Designing a minibinder against a nucleotidyl transferase domain protein

Our target is a polymerase nucleotidyl transferase domain-containing protein from the FCB group.

Target sequence: MRGSQARDEADLYSDIDLVWHVAAARFGPACDELAHTLGSIDRIESLRWDPEVDDLRRRLVFVRFAEDPLFWRVDLEIQAEEDSMLRSPQPVDQPWSPTHSALMGAVAAIKALLRDDPAAAAGLVSRGFEKIHIPVPGGTVPDQILALVETIYDADDAWALLAARVRDLHNEALADE

Starting binder: MSFIEDNVRSPYPDYPPVNATYYVPEADGGDGSDAAQLRRDRRLLVYLIRRERRRFRRYLRRRRRGEPADDR

Computed backbone of the complex, before any changes:
Amino acid sequence: MRGSQARDEADLYSDIDLVWHVAAARFGPACDELAHTLGSIDRIESLRWDPEVDDLRRRLVFVRFAEDPLFWRVDLEIQAEEDSMLRSPQPVDQPWSPTHSALMGAVAAIKALLRDDPAAAAGLVSRGFEKIHIPVPGGTVPDQILALVETIYDADDAWALLAARVRDLHNEALADE
Amino acid sequence: MSFIEDNVRSPYPDYPPVNATYYVPEADGGDGSDAAQLRRDRRLLVYLIRRERRRFRRYLRRRRRGEPADDR
Repeated sequence: MRGSQARDEADLYSDIDLVWHVAAARFGPACDELAHTLGSIDRIESLRWDPEVDDLRRRLVFVRFAEDPLFWRVDLEIQAEEDSMLRSPQPVDQPWSPTHSALMGAVAAIKALLRDDPAAAAGLVSRGFEKIHIPVPGGTVPDQILALVETIYDADDAWALLAARVRDLHNEALADE
Repeated sequence: MSFIEDNVRSPYPDYPPVNATYYVPEADGGDGSDAAQLRRDRRLLVYLIRRERRRFRRYLRRRRRGEPADDR
């Protein structure tokens, strides 16, 4: 096992998990200003707040920069450090898209297969289909990932470009046999 | 219900996930106002993300040049 900060090499599948602890009084402003803060790094392609985090003391955020590959993203948890009364952060100005989430779930499922964790991959694909209200088709998990992505590509013009990127990733990452 | 299924991590065995915990630093002096402290916190967050992106971009550039992973 490598120590924390002993990261010598990254590969195509690397990502970043961060927990940002802030004092309770600054939790709201930290969340409200997050898009501006992260935008100073580079152009943001996607910044999403997980709507299922219903904890007054934390928020989970997923951010991708336009110039970075799909596997590389920042998963950021913002957590209030003190037991004080908190106000819910203002939501970002974009509603959560289940279709977008399903596509990012497909990316995660590809990663899970590459990590030899097919149970996690199957769960991620199943939740992807749930998010778009379609039953999981038969076949292997790689077949199901492709079906999810192609269904979105065919049905949802707003997400067709991202779906095509995920399809390319699927084919590149899992093309053998 | 966990949203962690949208979370992607580096595949084993190539690269384990990296987690970092940041604590709010104390103000160095003068006014320790919430605004000043938040600016310090934001600078640290930005610095860490930029550092990791530089490391990753360096890897991508080497890979695009066709440099193989070293084997000793």

All structures and binding effects here are computed predictions, not measurements.

We begin with Y12G, in a binder loop, which is predicted to leave binding about the same. The tyrosine only grazes target R115, so there is probably little to lose. The binder shifts, giving up contacts with target K111 and L114, and the starting design remains the current lead.

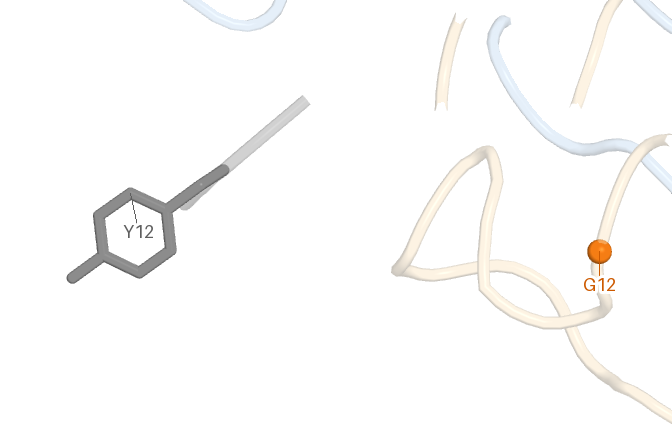
Y12G, with the old binder overlaid on the new pose; close-ups show old side chains gray, new ones orange and target residues blue, though none is near enough here. Each close-up shows one of several predicted models, with close polar atoms joined by dashes; the description keeps to bonds found in a majority of the models.

Next comes F56M, in the binder's helix, which is expected to enhance affinity. Phenylalanine rests against target P69 and W72; methionine keeps both and also reaches D68, perhaps because a flexible chain fits this surface more easily. Elsewhere, binder R9 and P17 gain target D17, while some other contacts go. This becomes the current lead.

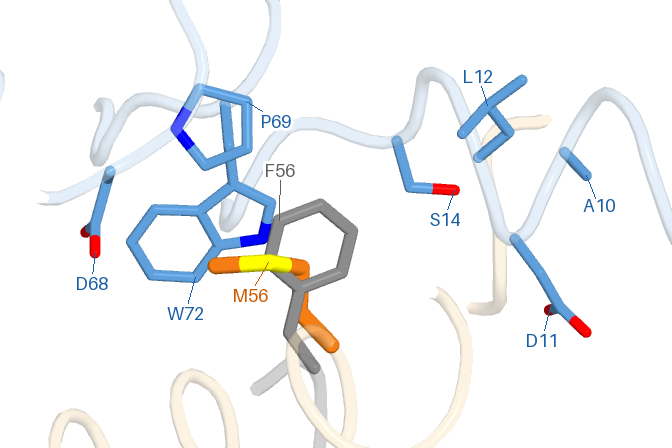
F56M with target D68, P69 and W72.

With V46Y, on the same helix, we get a mutant predicted to bind far worse. Both residues touch target I41, but the binder moves and loses loop contacts with target D17 and R115. The large ring probably lacks room where valine fits, so we keep valine.

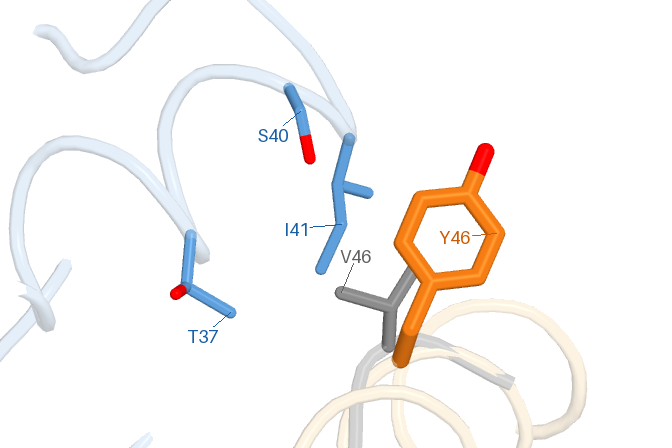
V46Y with target T37, S40 and I41.

S2D, in the binder's first strand, leaves expected affinity much as it was. Serine's hydrogen bond to target R127 disappears, the pose shifts, and aspartate merely brushes target E52. That bond appears dispensable, and the current lead stands.

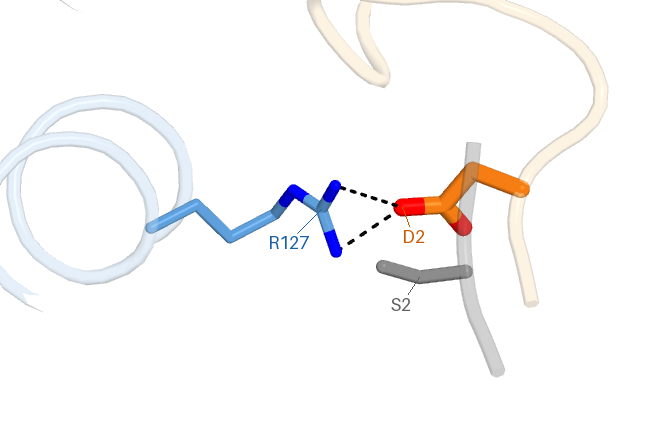
S2D with target R127.

The mutant N19D/A20D/M56W is predicted to bind about equally well. In the second strand, D19 loses faint contacts, while D20 forms a salt bridge with target R7. W56 keeps target W72 but drops D68 and P69. As the binder shifts, its V18 loses a backbone bond to target D17 and its F3 gains one to target H21. Gains and losses may cancel, and nothing is carried forward.

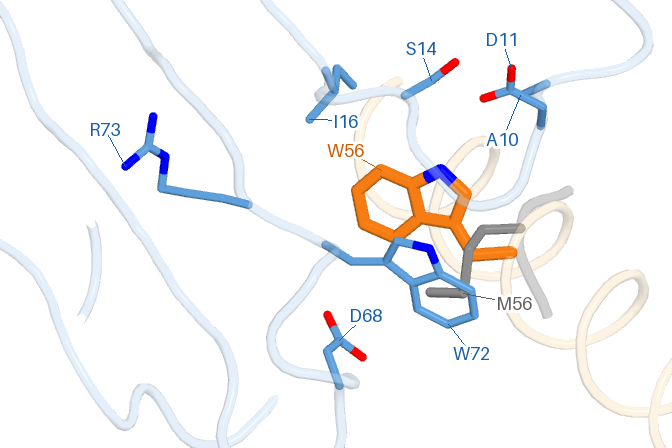
M56W with target residues including D68, W72 and R73.

For R9K/D41T, predicted affinity is essentially unchanged. In the loop, lysine turns arginine's packing against target D17 into a salt bridge. On the helix, threonine gives up aspartate's salt bridge to target R26 but hydrogen bonds to target W20. It looks like an even trade, and we keep neither replacement.

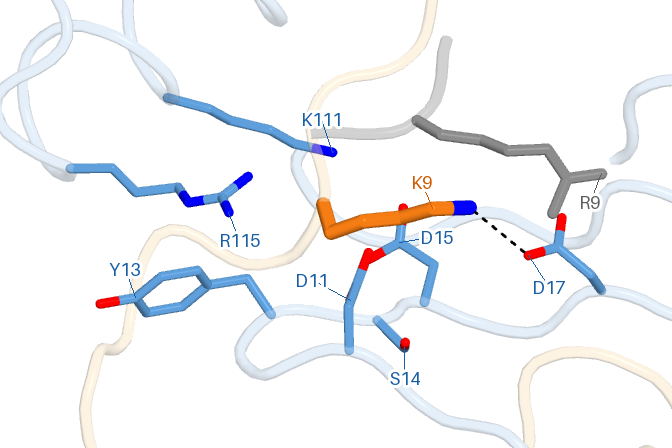
R9K, overlaid on the new pose, with target D15, D17 and R115.

P13A, in the binder's loop, is expected to be neither a stronger nor a weaker binder. Proline has no lasting contact, whereas alanine makes a backbone hydrogen bond to target K131. The whole binder sits differently, so that bond alone tells us little. Proline stays.

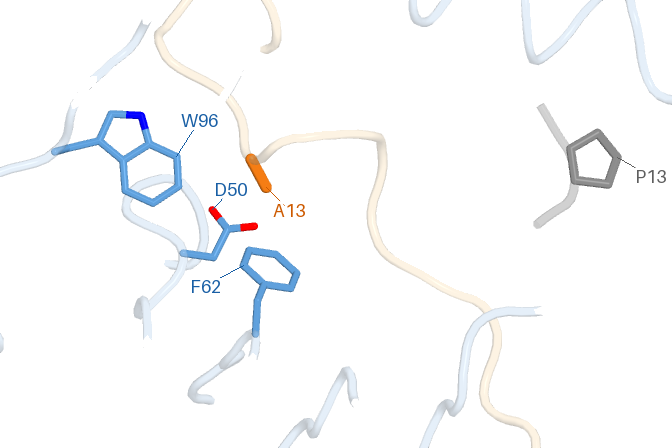
P13A, overlaid on the new pose, with target D50, F62 and W96.

Now take S2E, which makes no real difference to predicted binding and is set aside. Like aspartate, glutamate loses target R127 and only skims E52, again suggesting that the serine's bond matters little in this arrangement.

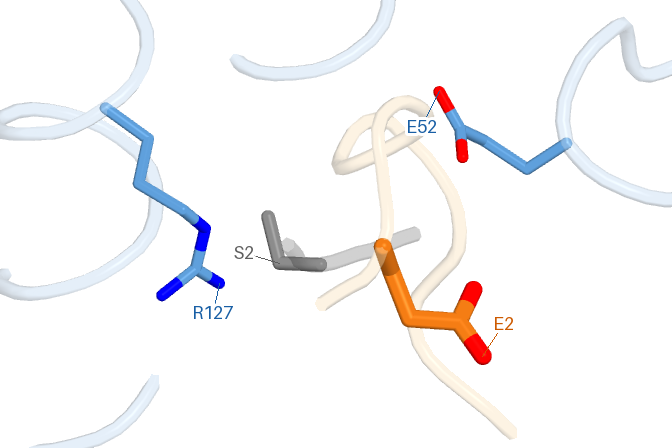
S2E with target E52 and R127.

Y12Q/T21A/Q37M is expected to reduce affinity sharply, so the current lead holds. Glutamine loses the tyrosine's contact with target R115, alanine settles against target H21, and methionine retains the contact with target R26. The binder shifts, and its V18 loses the backbone bond to target D17. Both that bond and the tyrosine have been lost before without a predicted penalty, so the contacts offer no single explanation.

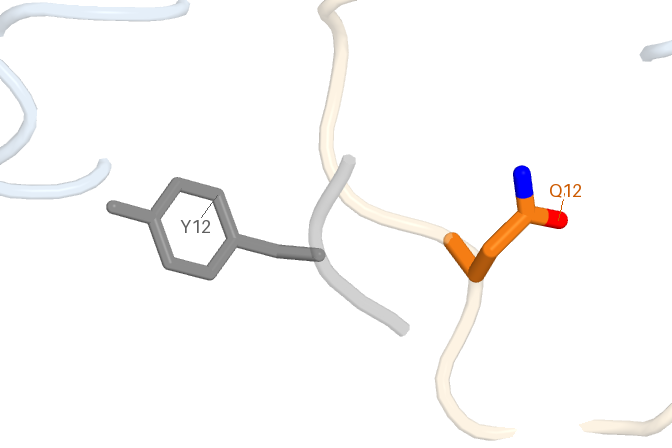
Y12Q, overlaid on the new pose, with no target residue near enough to draw.

A20H, in the second strand, is predicted to bind much like the current lead. Histidine leans on target L18, which alanine hardly reaches, and binder R63 gains a salt bridge with target E9. New contacts need not bring a predicted benefit, and alanine stays.

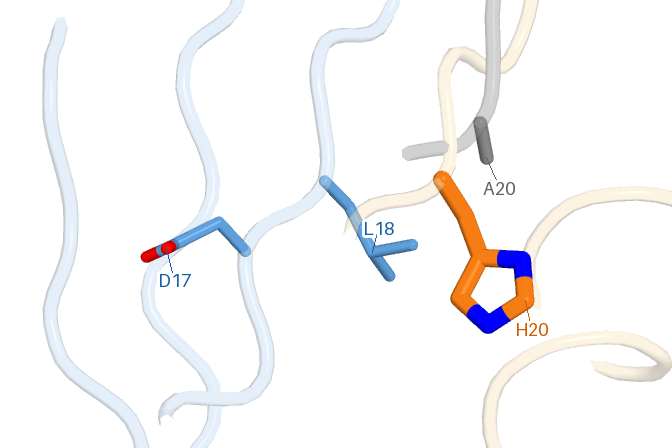
A20H, overlaid on the new pose, with target D17 and L18.

F3Y/S10G/G32S is expected to be a stronger binder and becomes the current lead. Where phenylalanine grazed target D50, tyrosine lies against target H21 and pairs with its backbone. G10 brushes target S14, and position 32 still makes no stable contact. Binder I4 gains target L18 and W20, while binder V18 leaves target D17 and L18. The first strand seems to be displacing the second along the target's strand edge, though we cannot credit any one replacement.

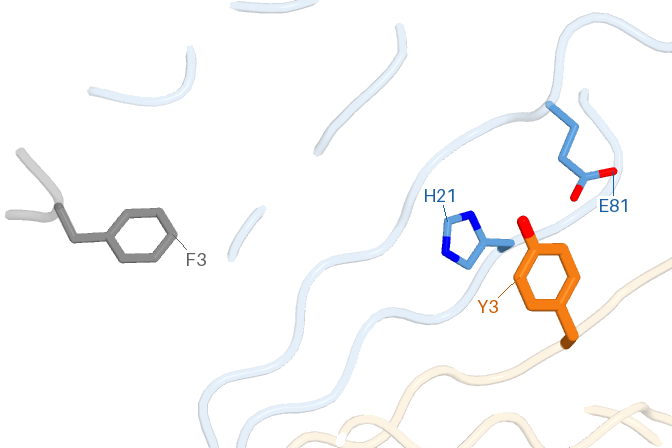
F3Y, overlaid on the new pose, with target H21 and E81.

From there, Y3R/D41L is predicted to bind far worse. Position 3 abandons target H21 for L60 and a salt bridge with target D75, in a different pose. Leucine still touches target W20 but cannot accept the hydrogen bond that aspartate did. Either loss could be responsible, and both replacements are dropped.

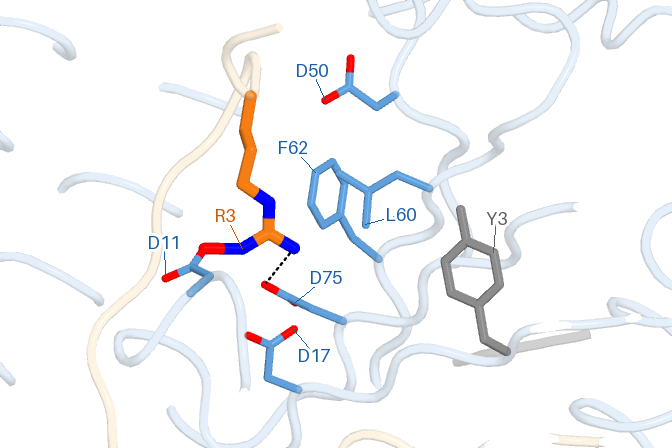
Y3R, overlaid on the new pose, with target L60, F62 and D75.

S2A/E5M, both in the first strand, is expected to reduce affinity. Serine had hydrogen bonded to target R26, and glutamate to target H21 and the backbone of V19. Neither new residue holds a contact, and binder Y3 also loses target H21. These polar side chains may together keep the strand aligned, and we retain them.

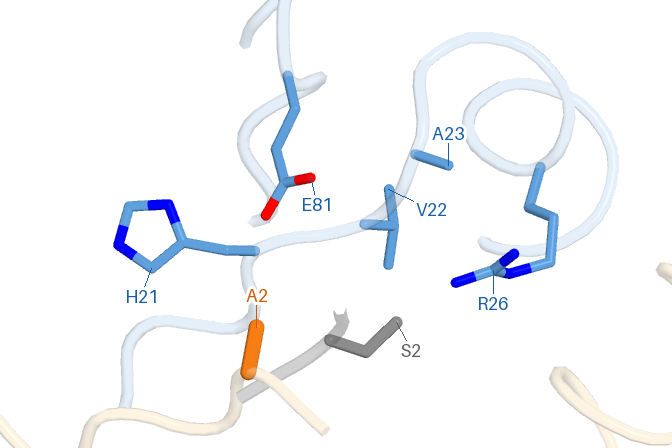
S2A with target H21, R26 and E81.

The helix replacement D41E leaves predicted affinity about level. The longer acid preserves the hydrogen bond and packing with target W20 and adds a salt bridge to target R26. Competition from water may limit that bridge's value. Aspartate stays.

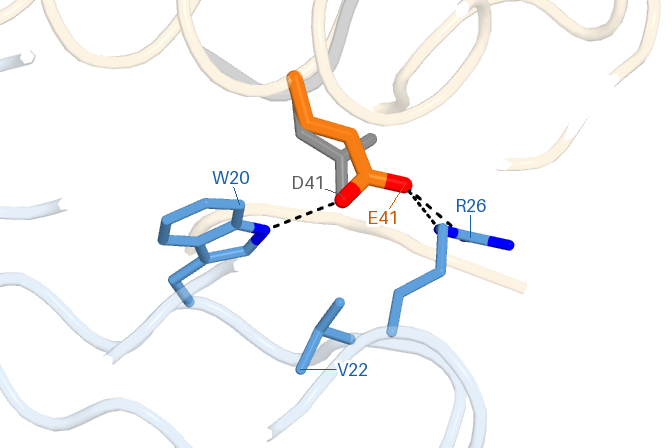
D41E with target W20, V22 and R26.

Y3L/D6L is predicted to bind far better and becomes the current lead. L3 preserves the packing and backbone pairing with target H21, so a ring is unnecessary there. L6 touches target L18 as aspartate did, but puts a nonpolar chain against a nonpolar partner, plausibly avoiding the cost of burying a charge. Binder E5 now packs against target V19, V8 meets target I16, and R9 pairs with the backbone of target D15. The strand appears to zip further along, though the two replacements are never tested separately.

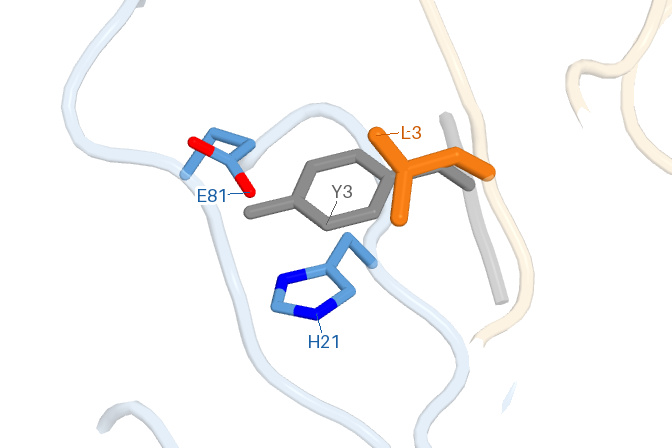
Y3L with target H21 and E81.

That mutant is our best overall. It carries F3L/D6L/S10G/G32S/F56M and is expected to be a far stronger binder than the start, with a confidently modelled interface.

Final binder: MSLIELNVRGPYPDYPPVNATYYVPEADGGDSSDAAQLRRDRRLLVYLIRRERRRMRRYLRRRRRGEPADDR

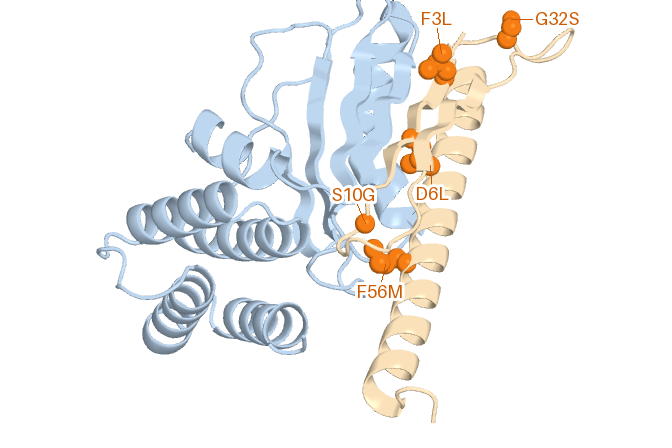
The final complex, with the target pale blue, the binder pale orange and side chains that differ from the start as orange spheres.

So what does this target want? The predictions favor a binder strand whose positions 3, 5, 7 and 9 pair with the backbone of target H21, V19, D17 and D15. They favor leucines at 3 and 6, taken together, with nonpolar I4 and V8 against target W20 and I16, and a glutamate at 5 that can hydrogen bond to target H21.

On the binder's helix, nonpolar L38, L45, V46 and I49 cover target W20, I41 and F65, and methionine suits position 56 beside target W72. An acid at 41 hydrogen bonds to target W20, and threonine can too. Binder D34, R42, R53 and R57 complement the charges of target R26, E33, D42 and D68.

The predictions argue against a bulky ring at 46 and against combinations that pull the first strand off target H21. An extra salt bridge, on its own, is no assurance of better predicted binding.